Scientist: A loop tyrosine stands out at this site on RuvC, the bacterial crossover junction endodeoxyribonuclease. How does our 81-residue minibinder meet it?

The target is: MDEVPTDLRVLGIDPGSAVTGYGIVVLRGQELTALEYGAWRLDVRLPLEERLRQLYEAIVALVAGYRPQEVAIEDFYVGHARAAVTIGQVRAMALLAAAQAGLPVSLYRPLEVKQAVVGYGLGDKAQVQEMVRALLRLETAPQPPDAADALAVAICHALKRMAQQALRRASGGRP

The starting binder is: MTVLLRWFETNYKFFDKFKGKGTEEIKYNFKLFLAAFDEEEFKKAVKDLKERFEKKATEENKKIFDKFIKLLEEAYEEILQ

Computed backbone of the complex, before any changes:
Amino acid sequence: MDEVPTDLRVLGIDPGSAVTGYGIVVLRGQELTALEYGAWRLDVRLPLEERLRQLYEAIVALVAGYRPQEVAIEDFYVGHARAAVTIGQVRAMALLAAAQAGLPVSLYRPLEVKQAVVGYGLGDKAQVQEMVRALLRLETAPQPPDAADALAVAICHALKRMAQQALRRASGGRP
Amino acid sequence: MTVLLRWFETNYKFFDKFKGKGTEEIKYNFKLFLAAFDEEEFKKAVKDLKERFEKKATEENKKIFDKFIKLLEEAYEEILQ
Repeated sequence: MDEVPTDLRVLGIDPGSAVTGYGIVVLRGQELTALEYGAWRLDVRLPLEERLRQLYEAIVALVAGYRPQEVAIEDFYVGHARAAVTIGQVRAMALLAAAQAGLPVSLYRPLEVKQAVVGYGLGDKAQVQEMVRALLRLETAPQPPDAADALAVAICHALKRMAQQALRRASGGRP
Repeated sequence: MTVLLRWFETNYKFFDKFKGKGTEEIKYNFKLFLAAFDEEEFKKAVKDLKERFEKKATEENKKIFDKFIKLLEEAYEEILQ
């Protein structure tokens, strides 16, 4: 992922054991806009393999419909053992969907996402939601909160891509 | 408004809540965002922020605002090094 396209569409995924957030951000020059966002709640009445299949199909449909060019996924390492396993399974569905579509994937730790978006490493959820709203020029903070978290992941990736492009210009534009 | 000016204003809104935090940690986090913007863009956004602030300035909030600006400028100087 060495060059930034003129209009870069980034899909952000916030894997969760019950609710998975998604958000698509478009980077045009240095401006960010939200193209689509929301969340998927897994139907707990279904066996795990059917919940994962439904999630995978939802991600595939989203990718087919909005054609993001790069995928950013929040990477979770710690927590309750059972929840960590489930989150890992959800993340695997996003990884598989991206791989099937031939899309590059970047993983970001929760602290990396927060630090890129907020400017204060200890910012709370309300600040993250307001930064997402303000950076994307939305009238209200995205709902549900899982969608705001996923948009934050996409913004984090877009900012890193923007910074990479700025460094390349400063060093003479080498790939 | 540019994305940079929106980031400045929104972070300033929360700055008073965090004014007791260590300045080096704040500058480090500012640098993560600011690295995406060149010096001309930074200077214009600071100028625009100052102009927008002047409309609401009081003696009390001016000290907080000046500290916020100082931290932004110090963070950007560190990027240029």

Colleague: Binder F15, F18, I26 and F30, from helices 1 and 2, gather around that tyrosine, target Y120. All structures and outcomes here are predictions, with no affinity measurements behind them. Each mutant is built on and compared with the baseline, the best design so far.

Scientist: What happens with K17L in helix 1 and N29V in helix 2?

Colleague: The pair is predicted to be strongly deleterious. Binder K17 has no stable partner, while N29 lies against target G119. The mutant cannot be placed reliably. Branched valine may fit poorly against that loop, but the edits are not separated.

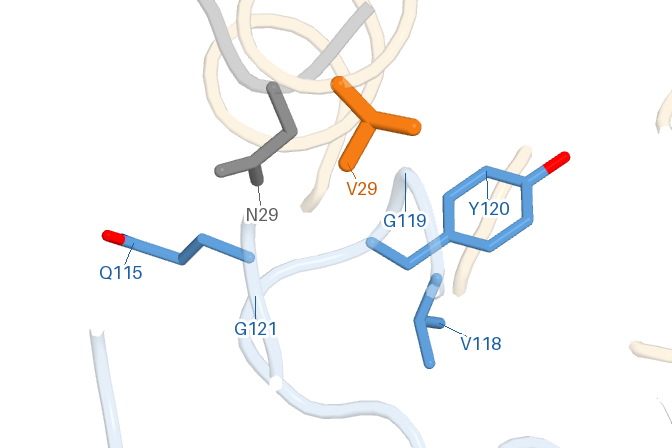
N29V overlaid on the baseline pose, with the old side chain gray, the new one orange, and target Q115 and V118 to G121 blue. These views use one predicted model apiece and draw its polar contacts as dashes; some don't hold up in repeat predictions, and the text doesn't count them.

Scientist: And F33I with E41Y, in helix 3?

Colleague: That is predicted to be very harmful. In the baseline, F33 rests on target L135 and L159, and E41 hydrogen-bonds to target Q30. No dependable complex emerges, perhaps because isoleucine cannot span those leucines as the ring does.

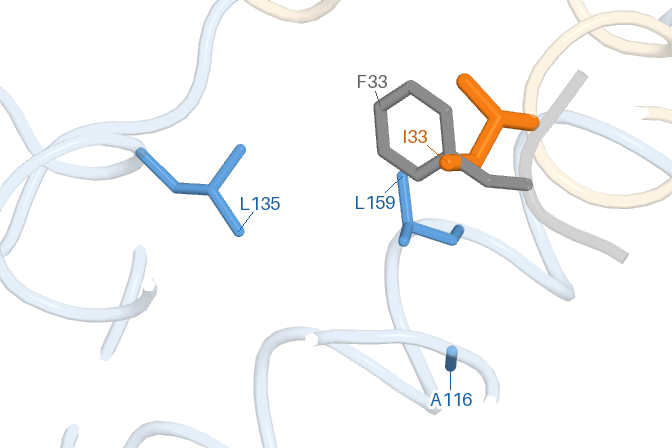
F33I with target A116, L135 and L159.

Scientist: What about R6M and E41H?

Colleague: They are predicted to be severely damaging. R6, in helix 1, forms a salt bridge with target E31 and hydrogen-bonds to the target backbone at A134 and L135. Methionine can supply neither interaction, which may explain the mutant's uncertain placement, though histidine could also disturb the bond to target Q30.

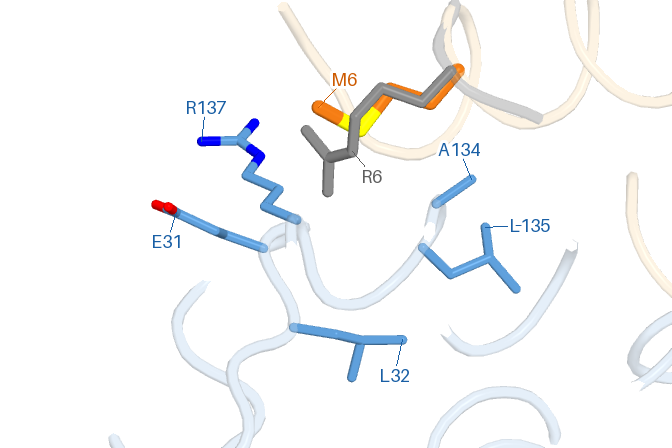
R6M with target E31, A134, L135 and R137.

Scientist: How do E25R and A36G fare in helix 2?

Colleague: The prediction is strongly deleterious. Binder E25 only grazes target G121 and L122, whereas A36 nestles against target M162 and A163. The mutant's position is unresolved. Glycine removes a methyl group and tends to loosen helices, so it is a plausible cause.

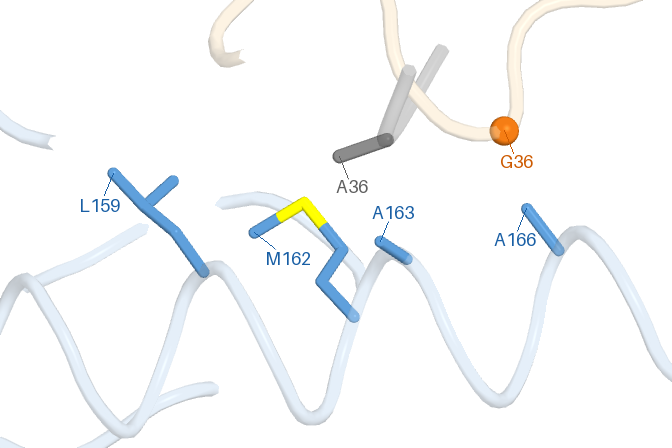
A36G overlaid on the baseline pose, with target L159, M162, A163 and A166.

Scientist: Suppose we combine F15M and A35D.

Colleague: That is predicted to be harmful. Methionine loses the contact that F15 makes with target Y120. Binder position 35 stays peripheral, brushing target A163 but no longer A166. Losing the aromatic packing seems the likelier cost.

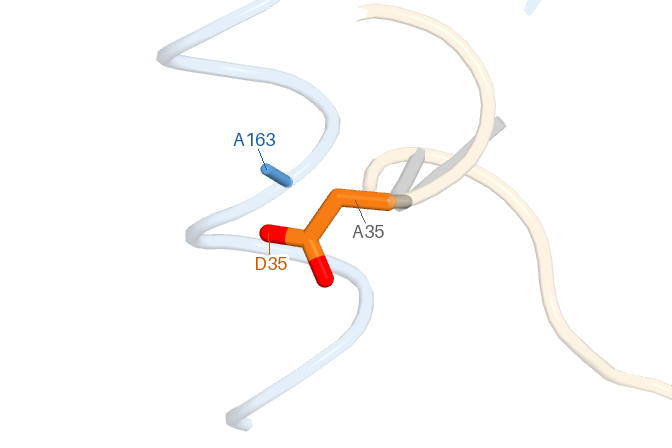
A35D with target A163.

Scientist: What do E25D, L32K and F33Y do together?

Colleague: They are predicted to be highly damaging. Binder L32 normally leans on target Q115, but no trustworthy arrangement shows where lysine goes. The edits add charge there and a hydroxyl where binder F33 meets the target's leucines, and either could be costly to bury.

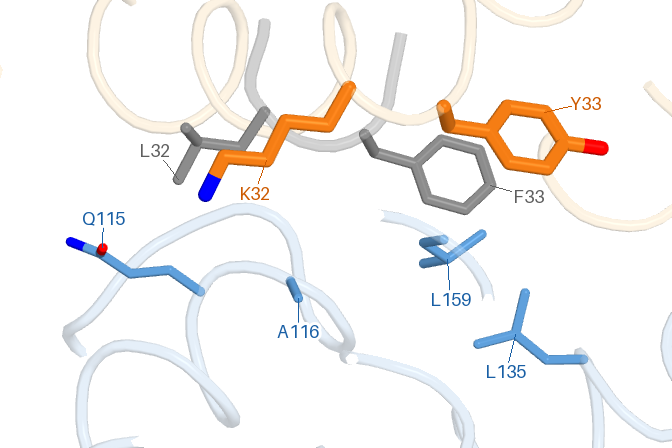
F33Y and L32K with target Q115, A116, L135 and L159.

Scientist: And E25T, N29H and F37Q?

Colleague: This mutant is predicted to be very harmful. F37, in the loop after helix 2, contacts target Q30 and M162. Glutamine gives up that ring, and histidine may crowd target G119, but without a credible complex both explanations remain inferences.

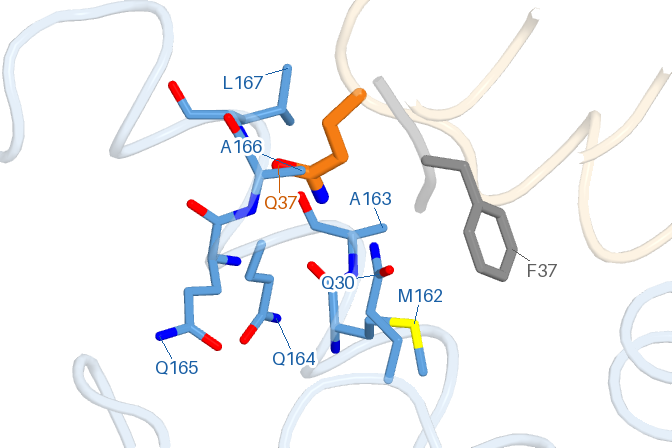
F37Q overlaid on the baseline pose, with target Q30 and M162 to L167.

Scientist: What comes of N11S and F18E in helix 1?

Colleague: They are predicted to be beneficial, and both enter the baseline. N11 contacts target Y120 and M131 and hydrogen-bonds to Q127, while serine only skims target G119, Y120 and M131. Glutamate keeps position 18 against Y120. Elsewhere, binder Y28 gains contact with target Q115, and binder K13 is no longer near the like-charged target R133. Those shifts may help, since the local contacts alone do not explain the gain.

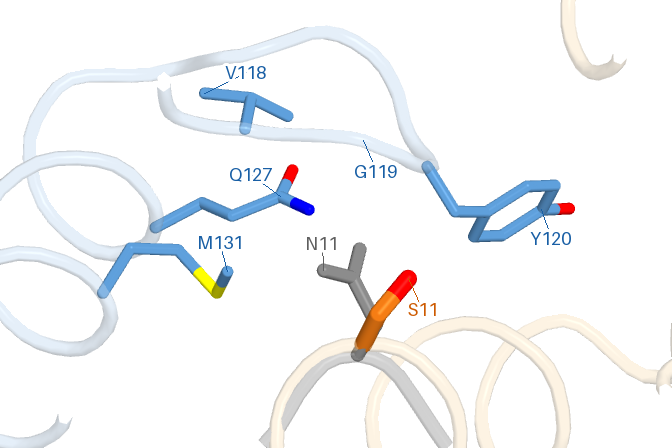
N11S with target G119, Y120, Q127 and M131.

Scientist: From there, what about R6Q and E41Q?

Colleague: The pair is predicted to be strongly deleterious. Q6 merely touches target A134, without arginine's salt bridge or backbone bonds. Q41 still meets target Q30 but lacks the hydrogen bond, and binder Y28 loses its contact. Glutamine probably lacks the reach and charge that suit position 6.

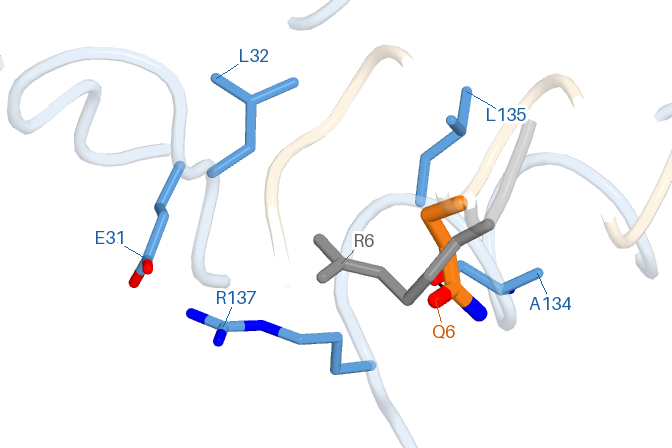
R6Q with target E31, A134, L135 and R137.

Scientist: How about R6E, F30I and F37R?

Colleague: That combination is predicted to be severely damaging, with no reliable placement. R6E puts a negative charge where arginine pairs with target E31, so repulsion is plausible. The other edits remove rings that lie against target G119 and M162, which spreads the possible blame.

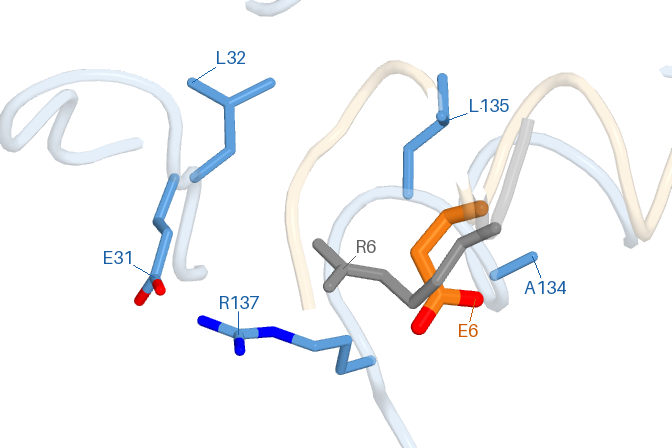
R6E with target E31, A134, L135 and R137.

Scientist: And L32I with F37A?

Colleague: They are predicted to be very harmful. Binder position 32 shifts from target Q115 to A116, while alanine loses target M162 and hardly reaches Q30. Binder V3 gains target L32, but binder T10 loses target E130. Uncovering M162 may be an important cost.

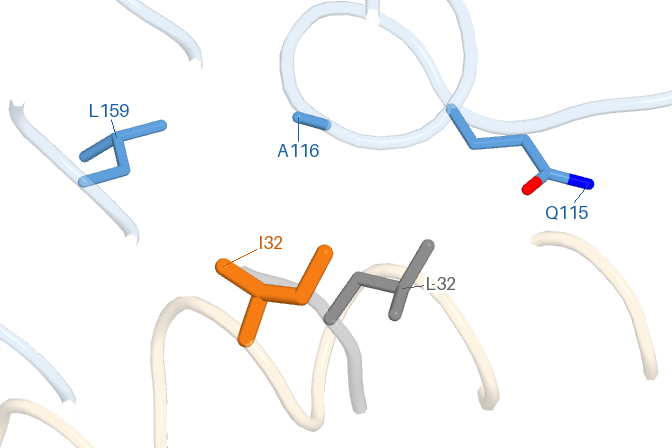
L32I with target Q115, A116 and L159.

Scientist: What if R6M comes with F33G?

Colleague: The result is predicted to be strongly deleterious, and the bound arrangement is uncertain. Both arginine's polar head and the ring over target L135 and L159 disappear, which probably removes neighboring anchors at once.

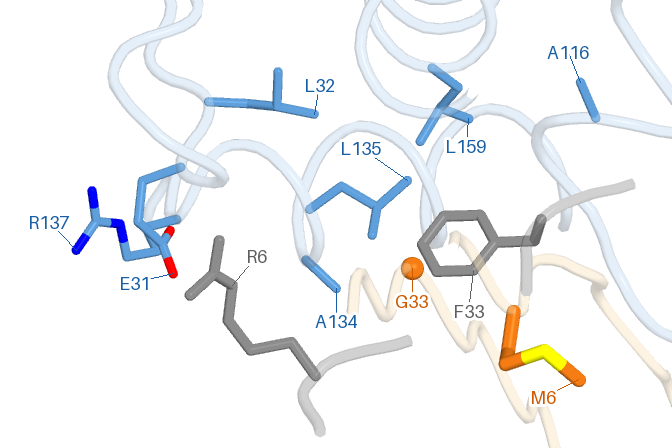
R6M and F33G overlaid on the baseline pose, with target E31, A134, L135 and L159.

Scientist: What about V3L, I26T and A35K?

Colleague: These are predicted to be advantageous, and all are carried forward. In helix 1, L3 keeps the backbone hydrogen bond to target E31 and adds packing against target L32, L135 and M162. T26 still meets target Y120, and K35 remains peripheral. Leucine's longer reach into a hydrophobic patch is the likeliest explanation, though it is not tested alone.

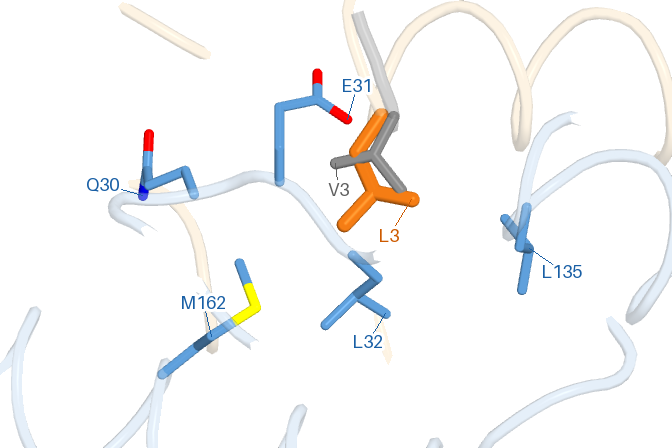
V3L with target E31, L32, L135 and M162.

Scientist: And L3H with R6T?

Colleague: That is predicted to be highly damaging. Histidine hydrogen-bonds to the target backbone at L32 and L135 but loses M162. Threonine touches only target A134. The new bonds apparently cannot make up for losing leucine's packing and arginine's network.

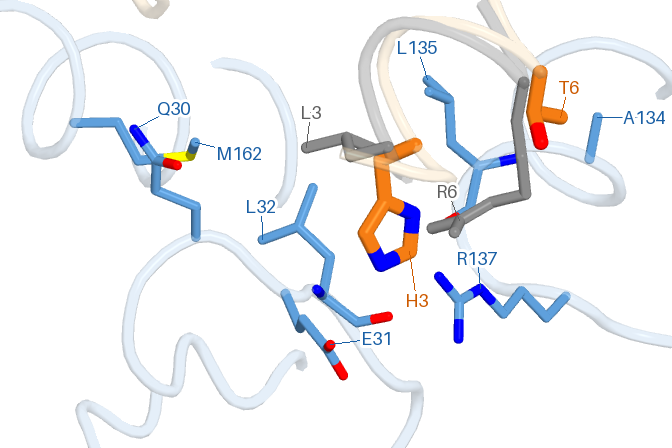
L3H and R6T with target E31, L32, A134, L135, R137 and M162.

Scientist: How do W7Y and E41D fare?

Colleague: They are predicted to be helpful, and both join the baseline. In helix 1, tyrosine gives up tryptophan's hydrogen bond to the target V117 backbone, keeps target G119, M131 and L135, and adds V118. D41 retains the bond to target Q30. Binder E25 now settles against target G121 and L122, and binder T26 hydrogen-bonds to the G121 backbone. The smaller ring may let that loop sit closer, although aspartate could contribute.

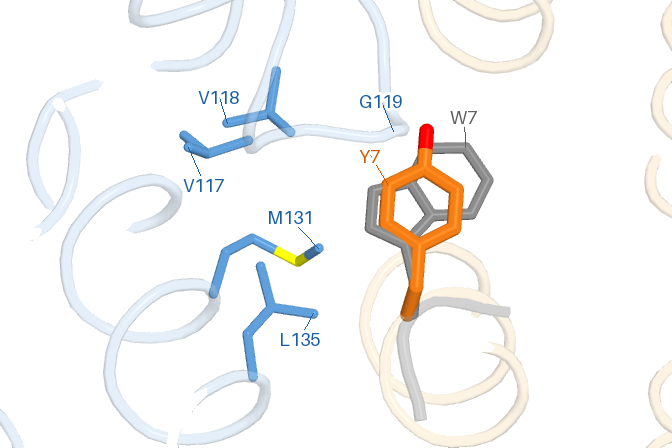
W7Y with target V117, V118, G119, M131 and L135.

Scientist: Which design is best overall?

Colleague: That one, carrying V3L, W7Y, N11S, F18E, I26T, A35K and E41D. Together they are predicted to be strongly beneficial relative to the start, and the interface is modelled with confidence.

Its sequence is: MTLLLRYFETSYKFFDKEKGKGTEETKYNFKLFLKAFDEEDFKKAVKDLKERFEKKATEENKKIFDKFIKLLEEAYEEILQ

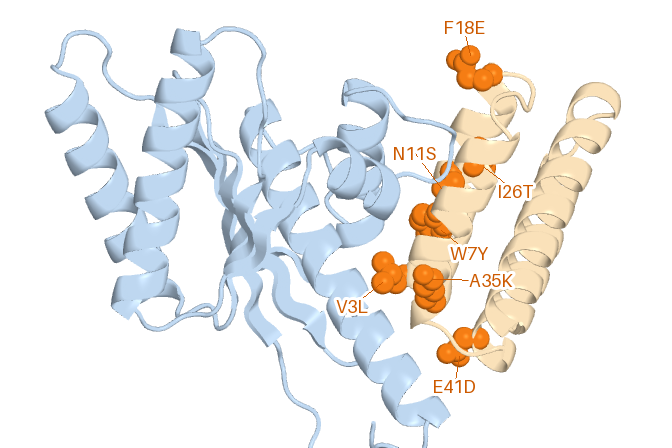
The final complex, with the target pale blue, the binder pale orange and side chains that differ from the start as orange spheres.

Scientist: So what does this target want from a binder?

Colleague: The predictions favor arginine at binder position 6, linking target E31 to the backbone of A134 and L135. They favor hydrophobic cover for target L135, L159 and M162, supplied by binder L3, F33, A36 and F37. Along the target's Y120 loop, they favor aromatic Y7 and F15 with compact, polar S11, T26 and N29. An acidic residue at binder position 41 suits target Q30.

They argue against replacing R6, shrinking the rings at 15, 33 or 37, adding polarity at 33, or putting glycine in helix 2. Every mutant combines edits, so each single-position preference remains an inference.